A binder for this site on a cupin from Bacillota faces a mixed chemical problem: the target's strands and loops present nonpolar side chains, charges of both signs and exposed backbone, all close together. Any polar group that the binder buries there gives up water and needs a new partner.

Target sequence: MVRKTNVVAQQNVRGGEGTVEFHHILKEEELYGHGKLYAKVVLKPHSSIGMHQHVGNTEPYFVLKGTGVFVDNDGSRTEVHSGDVCVIEPGQSHSMENNTDEDFEMMALIYNEAAK

Starting design, a 75-residue helical minibinder: RLPDRFARMSSAERNRLLNRMLEQFREAAERNPGSREALELWREGADFEDRYNYRLSEEEGAEAFRRFMERLRAR

Folding the sequences together gives this model.
């Protein structure tokens, strides 16, 4: 089957600022319990996903468009652009900020650690 | 306590409260690593926050938040 993404807009995601759109690639049930999210994520101008911890999973970001600031687990801040990959380990925290007047776009995947 | 209180919260207020609660749940689980109740509460809270932030519309989120807070009060 072929479909368009389902778009959900949220405010203050993870305690951040402004508006973030989740363009869902997969429905929750289509992750088959192996993860929480596979989506294109759009941070509107002056918007952010607040600092948050991943417990039992991790969330790599792959930047598609725009300029963002990735905040790593240790608090270090890195400007990121199209093609950059942002990675944390399970148990770590991160955030993403769009401090520009343009949309910032990235792919996000949340997938679980192996069951024991 | 009051379901009407939660029904009138803004998105920003709900997110701030969730973040504070999840921090407290995590800290309690870390202080009590053998406590199943503390670990379950932290996991339930984290699962709710994920769905709330990623999947729910504004209207769905407000209703789900209210129900979640009711469940916590009943514990």
């Amino acid at each position: 089957m072929v479909r368009k993404t389902n778009v959900v807009a949220q405010q203050n995601v993870r305690g951040g600022e402004g508006t973030v759109e989740f363009h869902h690639i997969l429905k929750e049930e289509e992750l088959y319990g192996h993860g929480k999210l596979y989506a294109k994520v759009v941070l509107k101008p002056h918007s952010s996903i607040g600092m948050h911890q991943h417990v039992g999973n991790t969330e790599p970001y792959f930047v598609l468009k725009g300029t963002g600031v990735f905040v790593d687990n240790d608090g270090s801040r890195t400007e990121v652009h199209s093609g950059d990959v942002c990675v944390i380990e399970p148990g770590q925290s991160h955030s993403m900020e769009n401090n520009t007047d343009e949309d910032f776009e990235m792919m996000a995947l949340i997938y679980n650690e192996a069951a024991k | 306590r009051l379901p009407d209180r939660f029904a009138r919260m803004s998105s920003a207020e709900r997110n701030r409260l969730l973040n504070r609660m999840l921090e407290q749940f995590r800290e309690a689980a870390e202080r009590n690593p053998g406590s199943r109740e503390a670990l379950e509460l932290w996991r339930e809270g984290a699962d709710f926050e994920d769905r709330y932030n990623y999947r729910l519309s504004e209207e769905e989120g407000a209703e789900a938040f209210r129900r979640f807070m009711e469940r916590l009060r009943a514990r």

The structures and binding effects described here were all computed, and none was measured. Each round altered the best binder so far, called the parent sequence, and every change refers to a binder residue.

Round 1 tried R26→E/W42→F/Y52→D/N53→L. R26 and Y52 only grazed target Q53 and Q10, respectively, while W42 rested on target V55. N53 lay against target V13 and R14, hydrogen bonding to the R14 backbone. Predicted binding was severely impaired, and no reliable pose emerged. Leucine cannot replace that side-chain hydrogen bond, but any of the changes could have been responsible.

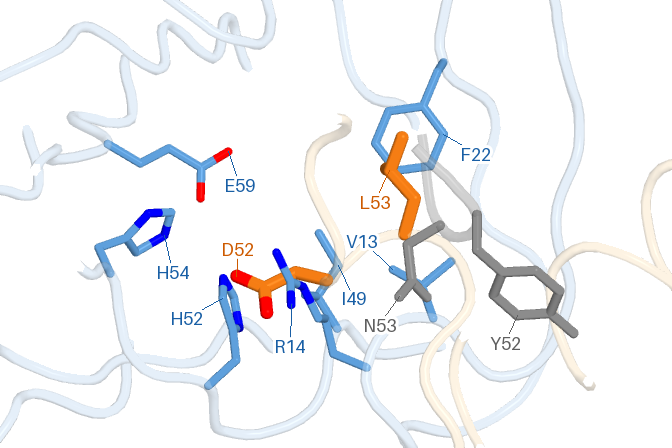
N53→L and Y52→D overlaid on the parent pose near target V13, R14 and H52, with old side chains gray, new ones orange and target residues blue. Dashes in these pictures mark polar contacts in a single prediction; some don't hold up in repeat predictions, and the text doesn't count them.

Round 2 made N15→D in helix 2, where the asparagine hydrogen bonded to the backbone of target Q11 and N12. The predicted call was worse, with the binder's placement uncertain. Aspartate keeps the shape but cannot donate a hydrogen bond, so it probably suits backbone carbonyls poorly.

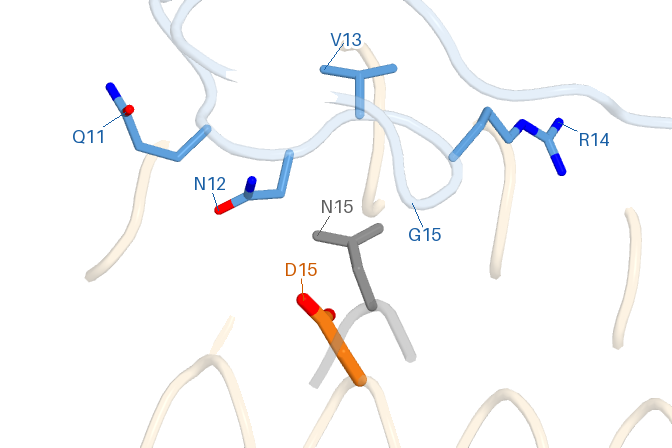
N15→D beside target Q11, N12 and V13.

Round 3 tested R55→K in helix 3. The arginine lay against target H24 and E28 and hydrogen bonded to H24 and the backbone of L26 and K36. According to the prediction, the variant bound worse than the parent sequence, and it had no dependable pose. Positive charge alone seemed insufficient, perhaps because lysine lacks arginine's broad, flat array of donors.

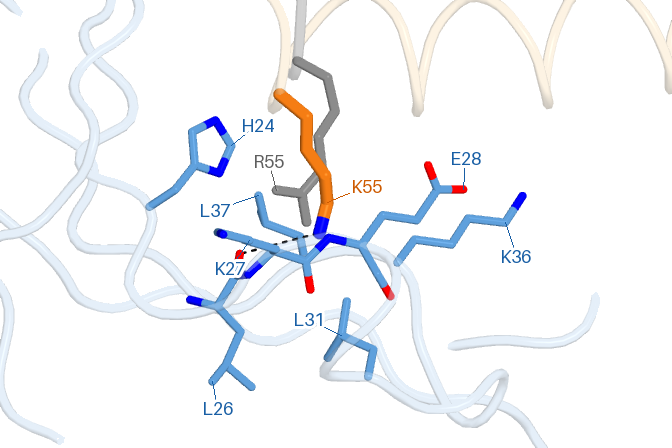
R55→K among target H24, L26, E28 and K36.

Round 4 introduced E49→Y, replacing a helix 3 glutamate that leaned on target R14 and formed a salt bridge with it. Predicted binding improved, and the change was carried forward. Tyrosine kept the packing without the salt bridge. An aromatic ring can lie favorably against arginine, and nearby binder D50 already offered R14 a negative charge.

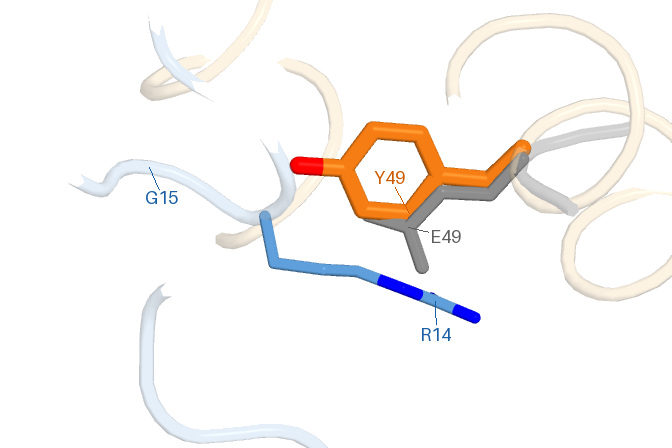
E49→Y next to target R14 and G15.

Round 5 made L56→D in the loop after helix 3, where the leucine's backbone hydrogen bonded to target Q10. The computed verdict was far worse. Aspartate only brushed target N6 and V8, and binder N15, Y52 and R55 each lost hydrogen bonding. New contacts with target N12, V55 and N57 did not compensate. The interface had apparently shifted, suggesting that a side chain can matter even where the backbone makes the contact.

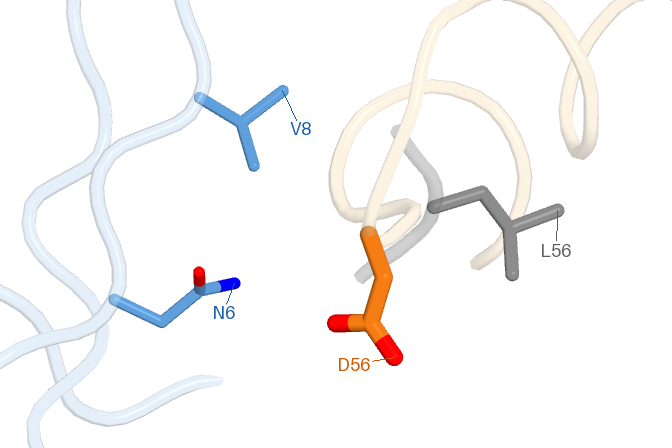
L56→D near target N6 and V8, with the old binder overlaid on the new pose.

Round 6 tried Y54→R. This helix 3 tyrosine nestled against target F22, L37 and I110, hydrogen bonded to R14, and reached H24 through its backbone. The variant was predicted to bind far worse than the parent sequence and could not be placed reliably. A positive charge was probably costly in a nonpolar patch so near target R14.

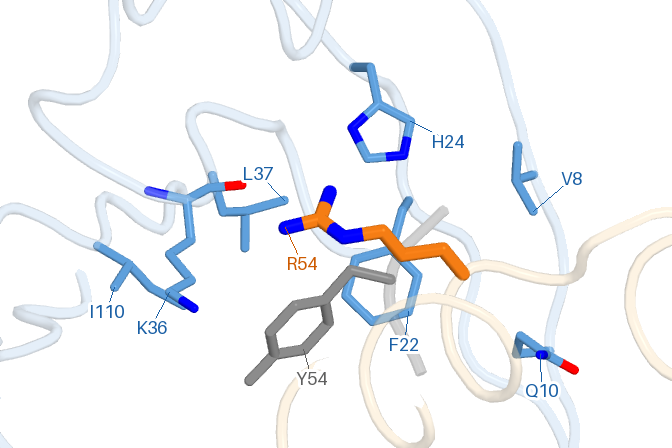
Y54→R overlaid on the parent pose by target F22, L37 and I110.

Round 7 combined S11→R/N15→Q/Y49→Q/R51→D. S11 hydrogen bonded to target N12 and the Q11 backbone, and N15 touched N12 and bonded to its backbone. Y49 lay on target R14, and R51 formed a salt bridge with target E28. Modelled binding was greatly impaired. R11 kept only the backbone bond, Q15 moved against target R14, and Q49 scarcely reached it. Binder D50 and R55 also lost polar contacts. D51 put a negative charge near target E28, a plausible penalty, though it was not tested separately.

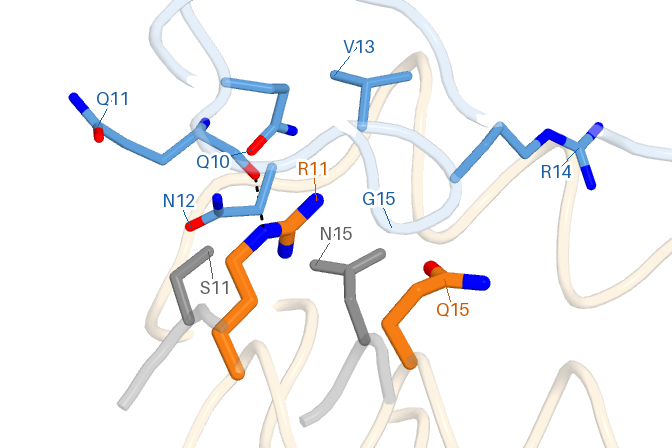
N15→Q and S11→R along target Q11, N12 and R14.

Round 8 took N15→Q alone, again replacing the asparagine at target N12. The predicted call was better, and the variant became the parent sequence. Glutamine still touched N12 and now hydrogen bonded to the backbone of target N12, R14 and G15. Its extra methylene probably let the amide reach farther along the loop. A useful change can therefore be hidden in a losing combination.

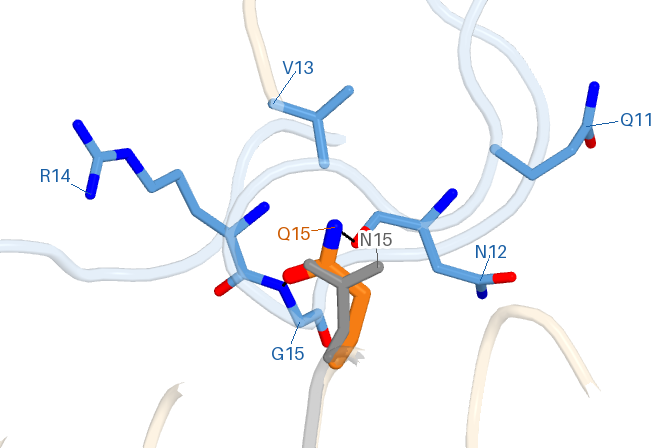
N15→Q beside target N12, R14 and G15.

Round 9 tested S11→N/W42→M/D47→W/N53→L. In the target, S11 bonded to Q11 and N12, W42 touched V55, D47 paired with K36, and N53 held V13 and R14. According to the prediction, binding was far worse than for the parent sequence, with no trustworthy pose. N53→L had now appeared in two losing sets, but both also altered W42, and this one removed a salt bridge, so the cause stayed open.

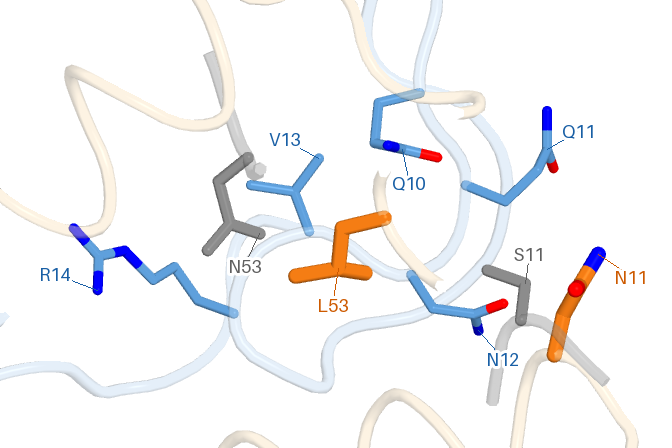
N53→L and S11→N overlaid on the parent pose near target Q11, V13 and R14.

Round 10 made Y52→M/Y54→G/R55→K/E58→I. The Y52 backbone bonded to target Q10, Y54 covered the nonpolar patch, R55 engaged target H24 and E28, and E58 in helix 4 touched target Q11. Predicted binding was badly impaired, and no convincing pose was found. R55→K had already lost on its own, and glycine would leave the patch bare and might loosen the helix.

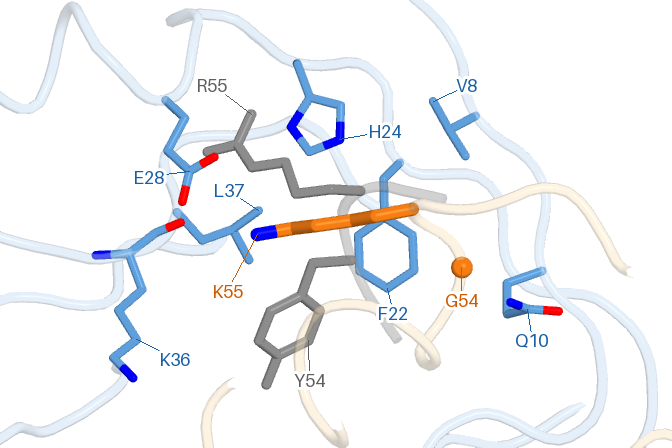
R55→K and Y54→G overlaid on the parent pose by target F22, H24, E28 and L37.

Round 11 tried S35→N at a loop position with no lasting target contact. The computed call was essentially no difference, so the parent sequence stayed. Asparagine also remained clear of the target, as might be expected for a mild polar swap. Elsewhere, binder Q15 gained packing against target R14 and G15, while binder D50 lost packing against target K36.

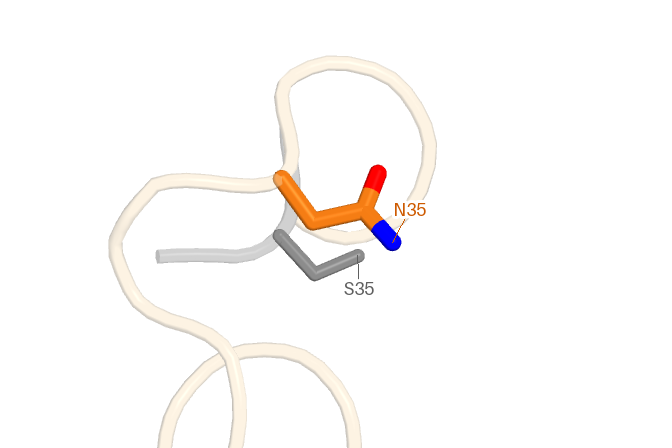
S35→N, with no target residue close enough to be drawn.

Round 12 combined S10→T/G45→F/A46→S/E58→L. Loop residue S10 and helix 3 residues G45 and A46 made no persistent target contact, while E58 lay against target Q11. The variant was predicted to bind better than the parent sequence, and all four changes were kept. T10, F45 and S46 stayed off the target, L58 only skimmed target Q10, and binder R55 lost its bond to the target L26 backbone. These contacts did not explain the gain. Replacing glycine may have steadied helix 3, but no change was isolated.

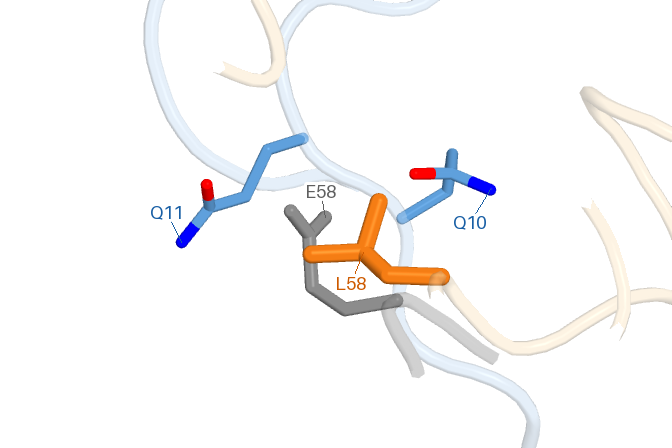
E58→L near target Q10 and Q11.

Round 13 made Y52→F, removing just the hydroxyl from a residue whose backbone bonded to target Q10. Predicted binding was sharply impaired, and the pose became uncertain. Phenylalanine has the same backbone, so the contacts offered no explanation. The hydroxyl may have supported the binder's own structure.

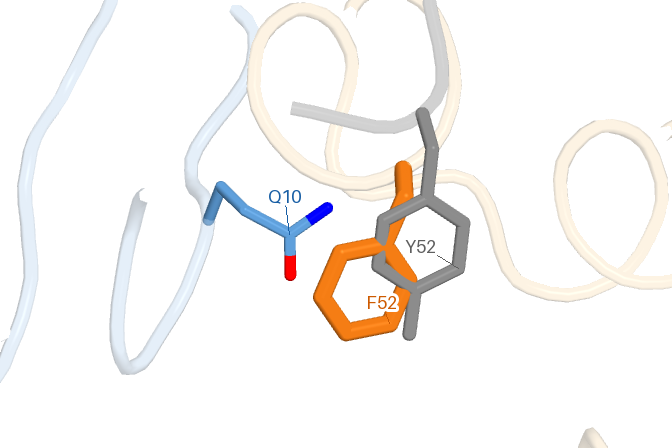
Y52→F overlaid on the parent pose beside target Q10.

Round 14 tested R55→M. The arginine still lay against target H24 and E28 and hydrogen bonded to H24 and the K36 backbone. The predicted call was far worse. Methionine retained only the packing on H24, and binder S11 and Q15 lost bonds to target N12 and G15. With lysine also unfavorable, this position appeared to need the guanidinium group itself, beyond length or charge.

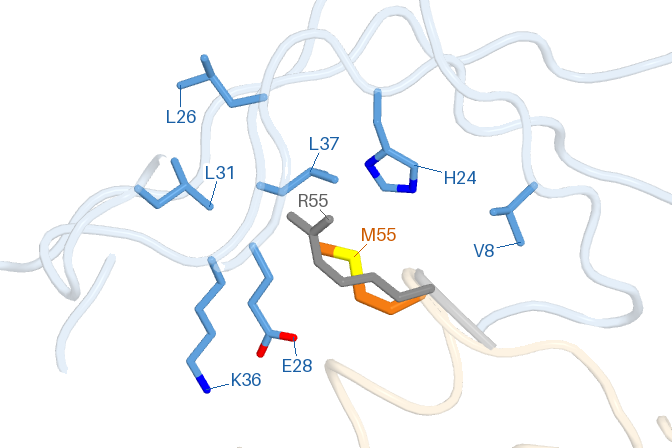
R55→M among target H24, E28 and K36.

Round 15 tried Y54→M, replacing the ring that touched target F22, L37 and I110 and the hydroxyl that bonded to R14. According to the prediction, the variant bound about as well as the parent sequence, which was retained. Methionine kept the nonpolar packing and the backbone bond to target H24. The bond to R14 disappeared, as did some contacts of binder Q15 and Y52. Taken with the arginine result, this suggested that nonpolar bulk mattered more here than the ring or hydroxyl.

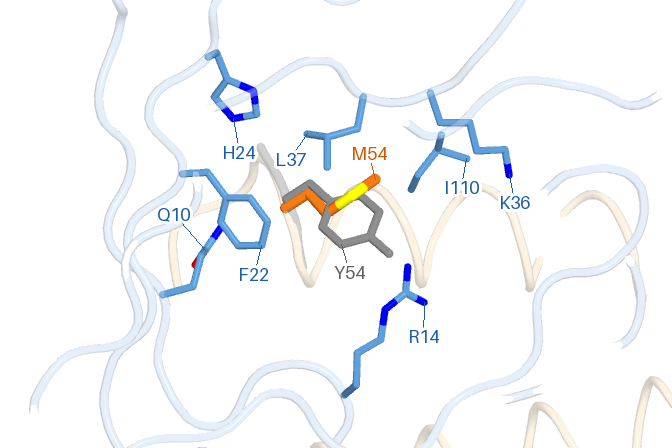
Y54→M against target F22, L37 and I110.

Round 16 made D50→Y, where the helix 3 aspartate formed salt bridges with both target R14 and K36. Modelled binding was heavily impaired, with no reliable placement. Unlike at binder position 49, exchanging an acid for tyrosine probably removed an essential countercharge, and the ring may also have been too bulky.

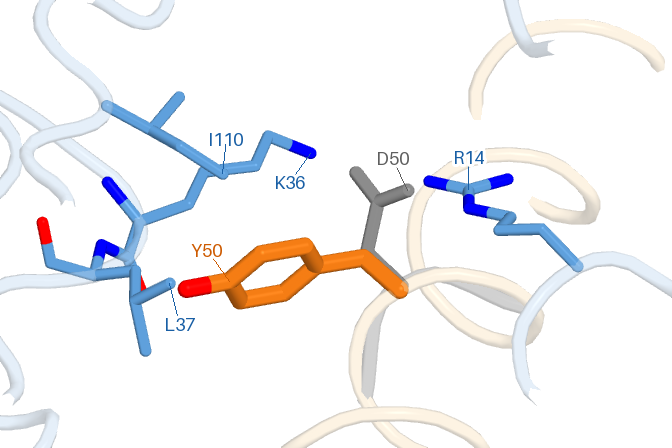
D50→Y overlaid on the parent pose near target R14 and K36.

Round 17 combined S11→D/A12→G/N53→Q/L56→F. S11 bonded to target Q11 and N12, A12 grazed N12, N53 held target V13 and R14, and the L56 backbone bonded to target Q10. The computed call was far worse. D11 and G12 made only glancing contacts. Q53 still touched target R14 but lost the bond to its backbone, using its own backbone to reach Q10. F56 moved to target N6, H24 and K27, and binder Q15 lost its bonds to R14 and G15. The binder seemed to have slid, though no single change could be blamed.

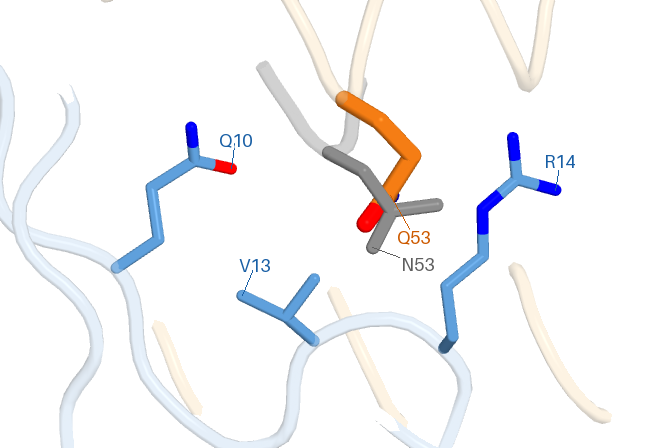
N53→Q near target Q10, V13 and R14.

The best design was the round 12 variant, carrying S10→T/N15→Q/G45→F/A46→S/E49→Y/E58→L. It was predicted to bind far better than the starting design, with a confidently modelled interface.

Final sequence: RLPDRFARMTSAERQRLLNRMLEQFREAAERNPGSREALELWREFSDFYDRYNYRLSLEEGAEAFRRFMERLRAR

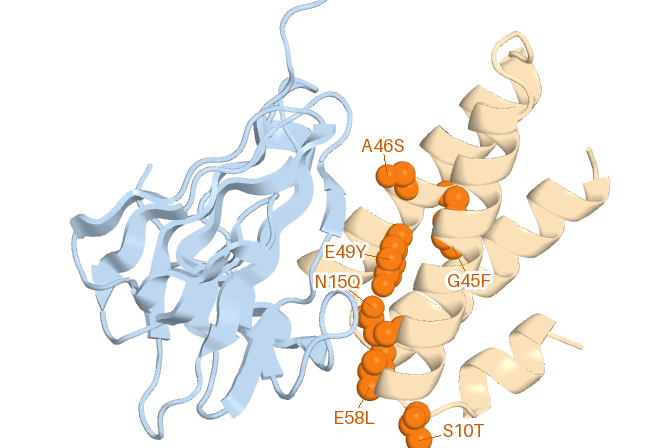
The final complex, with the target pale blue, the binder pale orange and side chains that differ from the start as orange spheres.

For this target, the predictions favor an interface built on binder helix 3. They call for aspartate at position 50 between target R14 and K36, tyrosine at 49 against R14, and arginine at 55 beside H24 and E28. Position 54 should offer a large, mostly nonpolar side chain, such as tyrosine or methionine, to target F22, L37 and I110. From helix 2, glutamine at 15 suits the backbone of the target loop from N12 to G15. Binder Y52 and L56 are worth keeping, although their contacts run through the backbone. Binder S11, W42, D47, R51 and N53 also meet the target, but were changed only in groups, so their individual value is uncertain. The predictions disfavor aspartate at 15 or 56, tyrosine at 50, phenylalanine at 52, arginine at 54, and lysine or methionine at 55.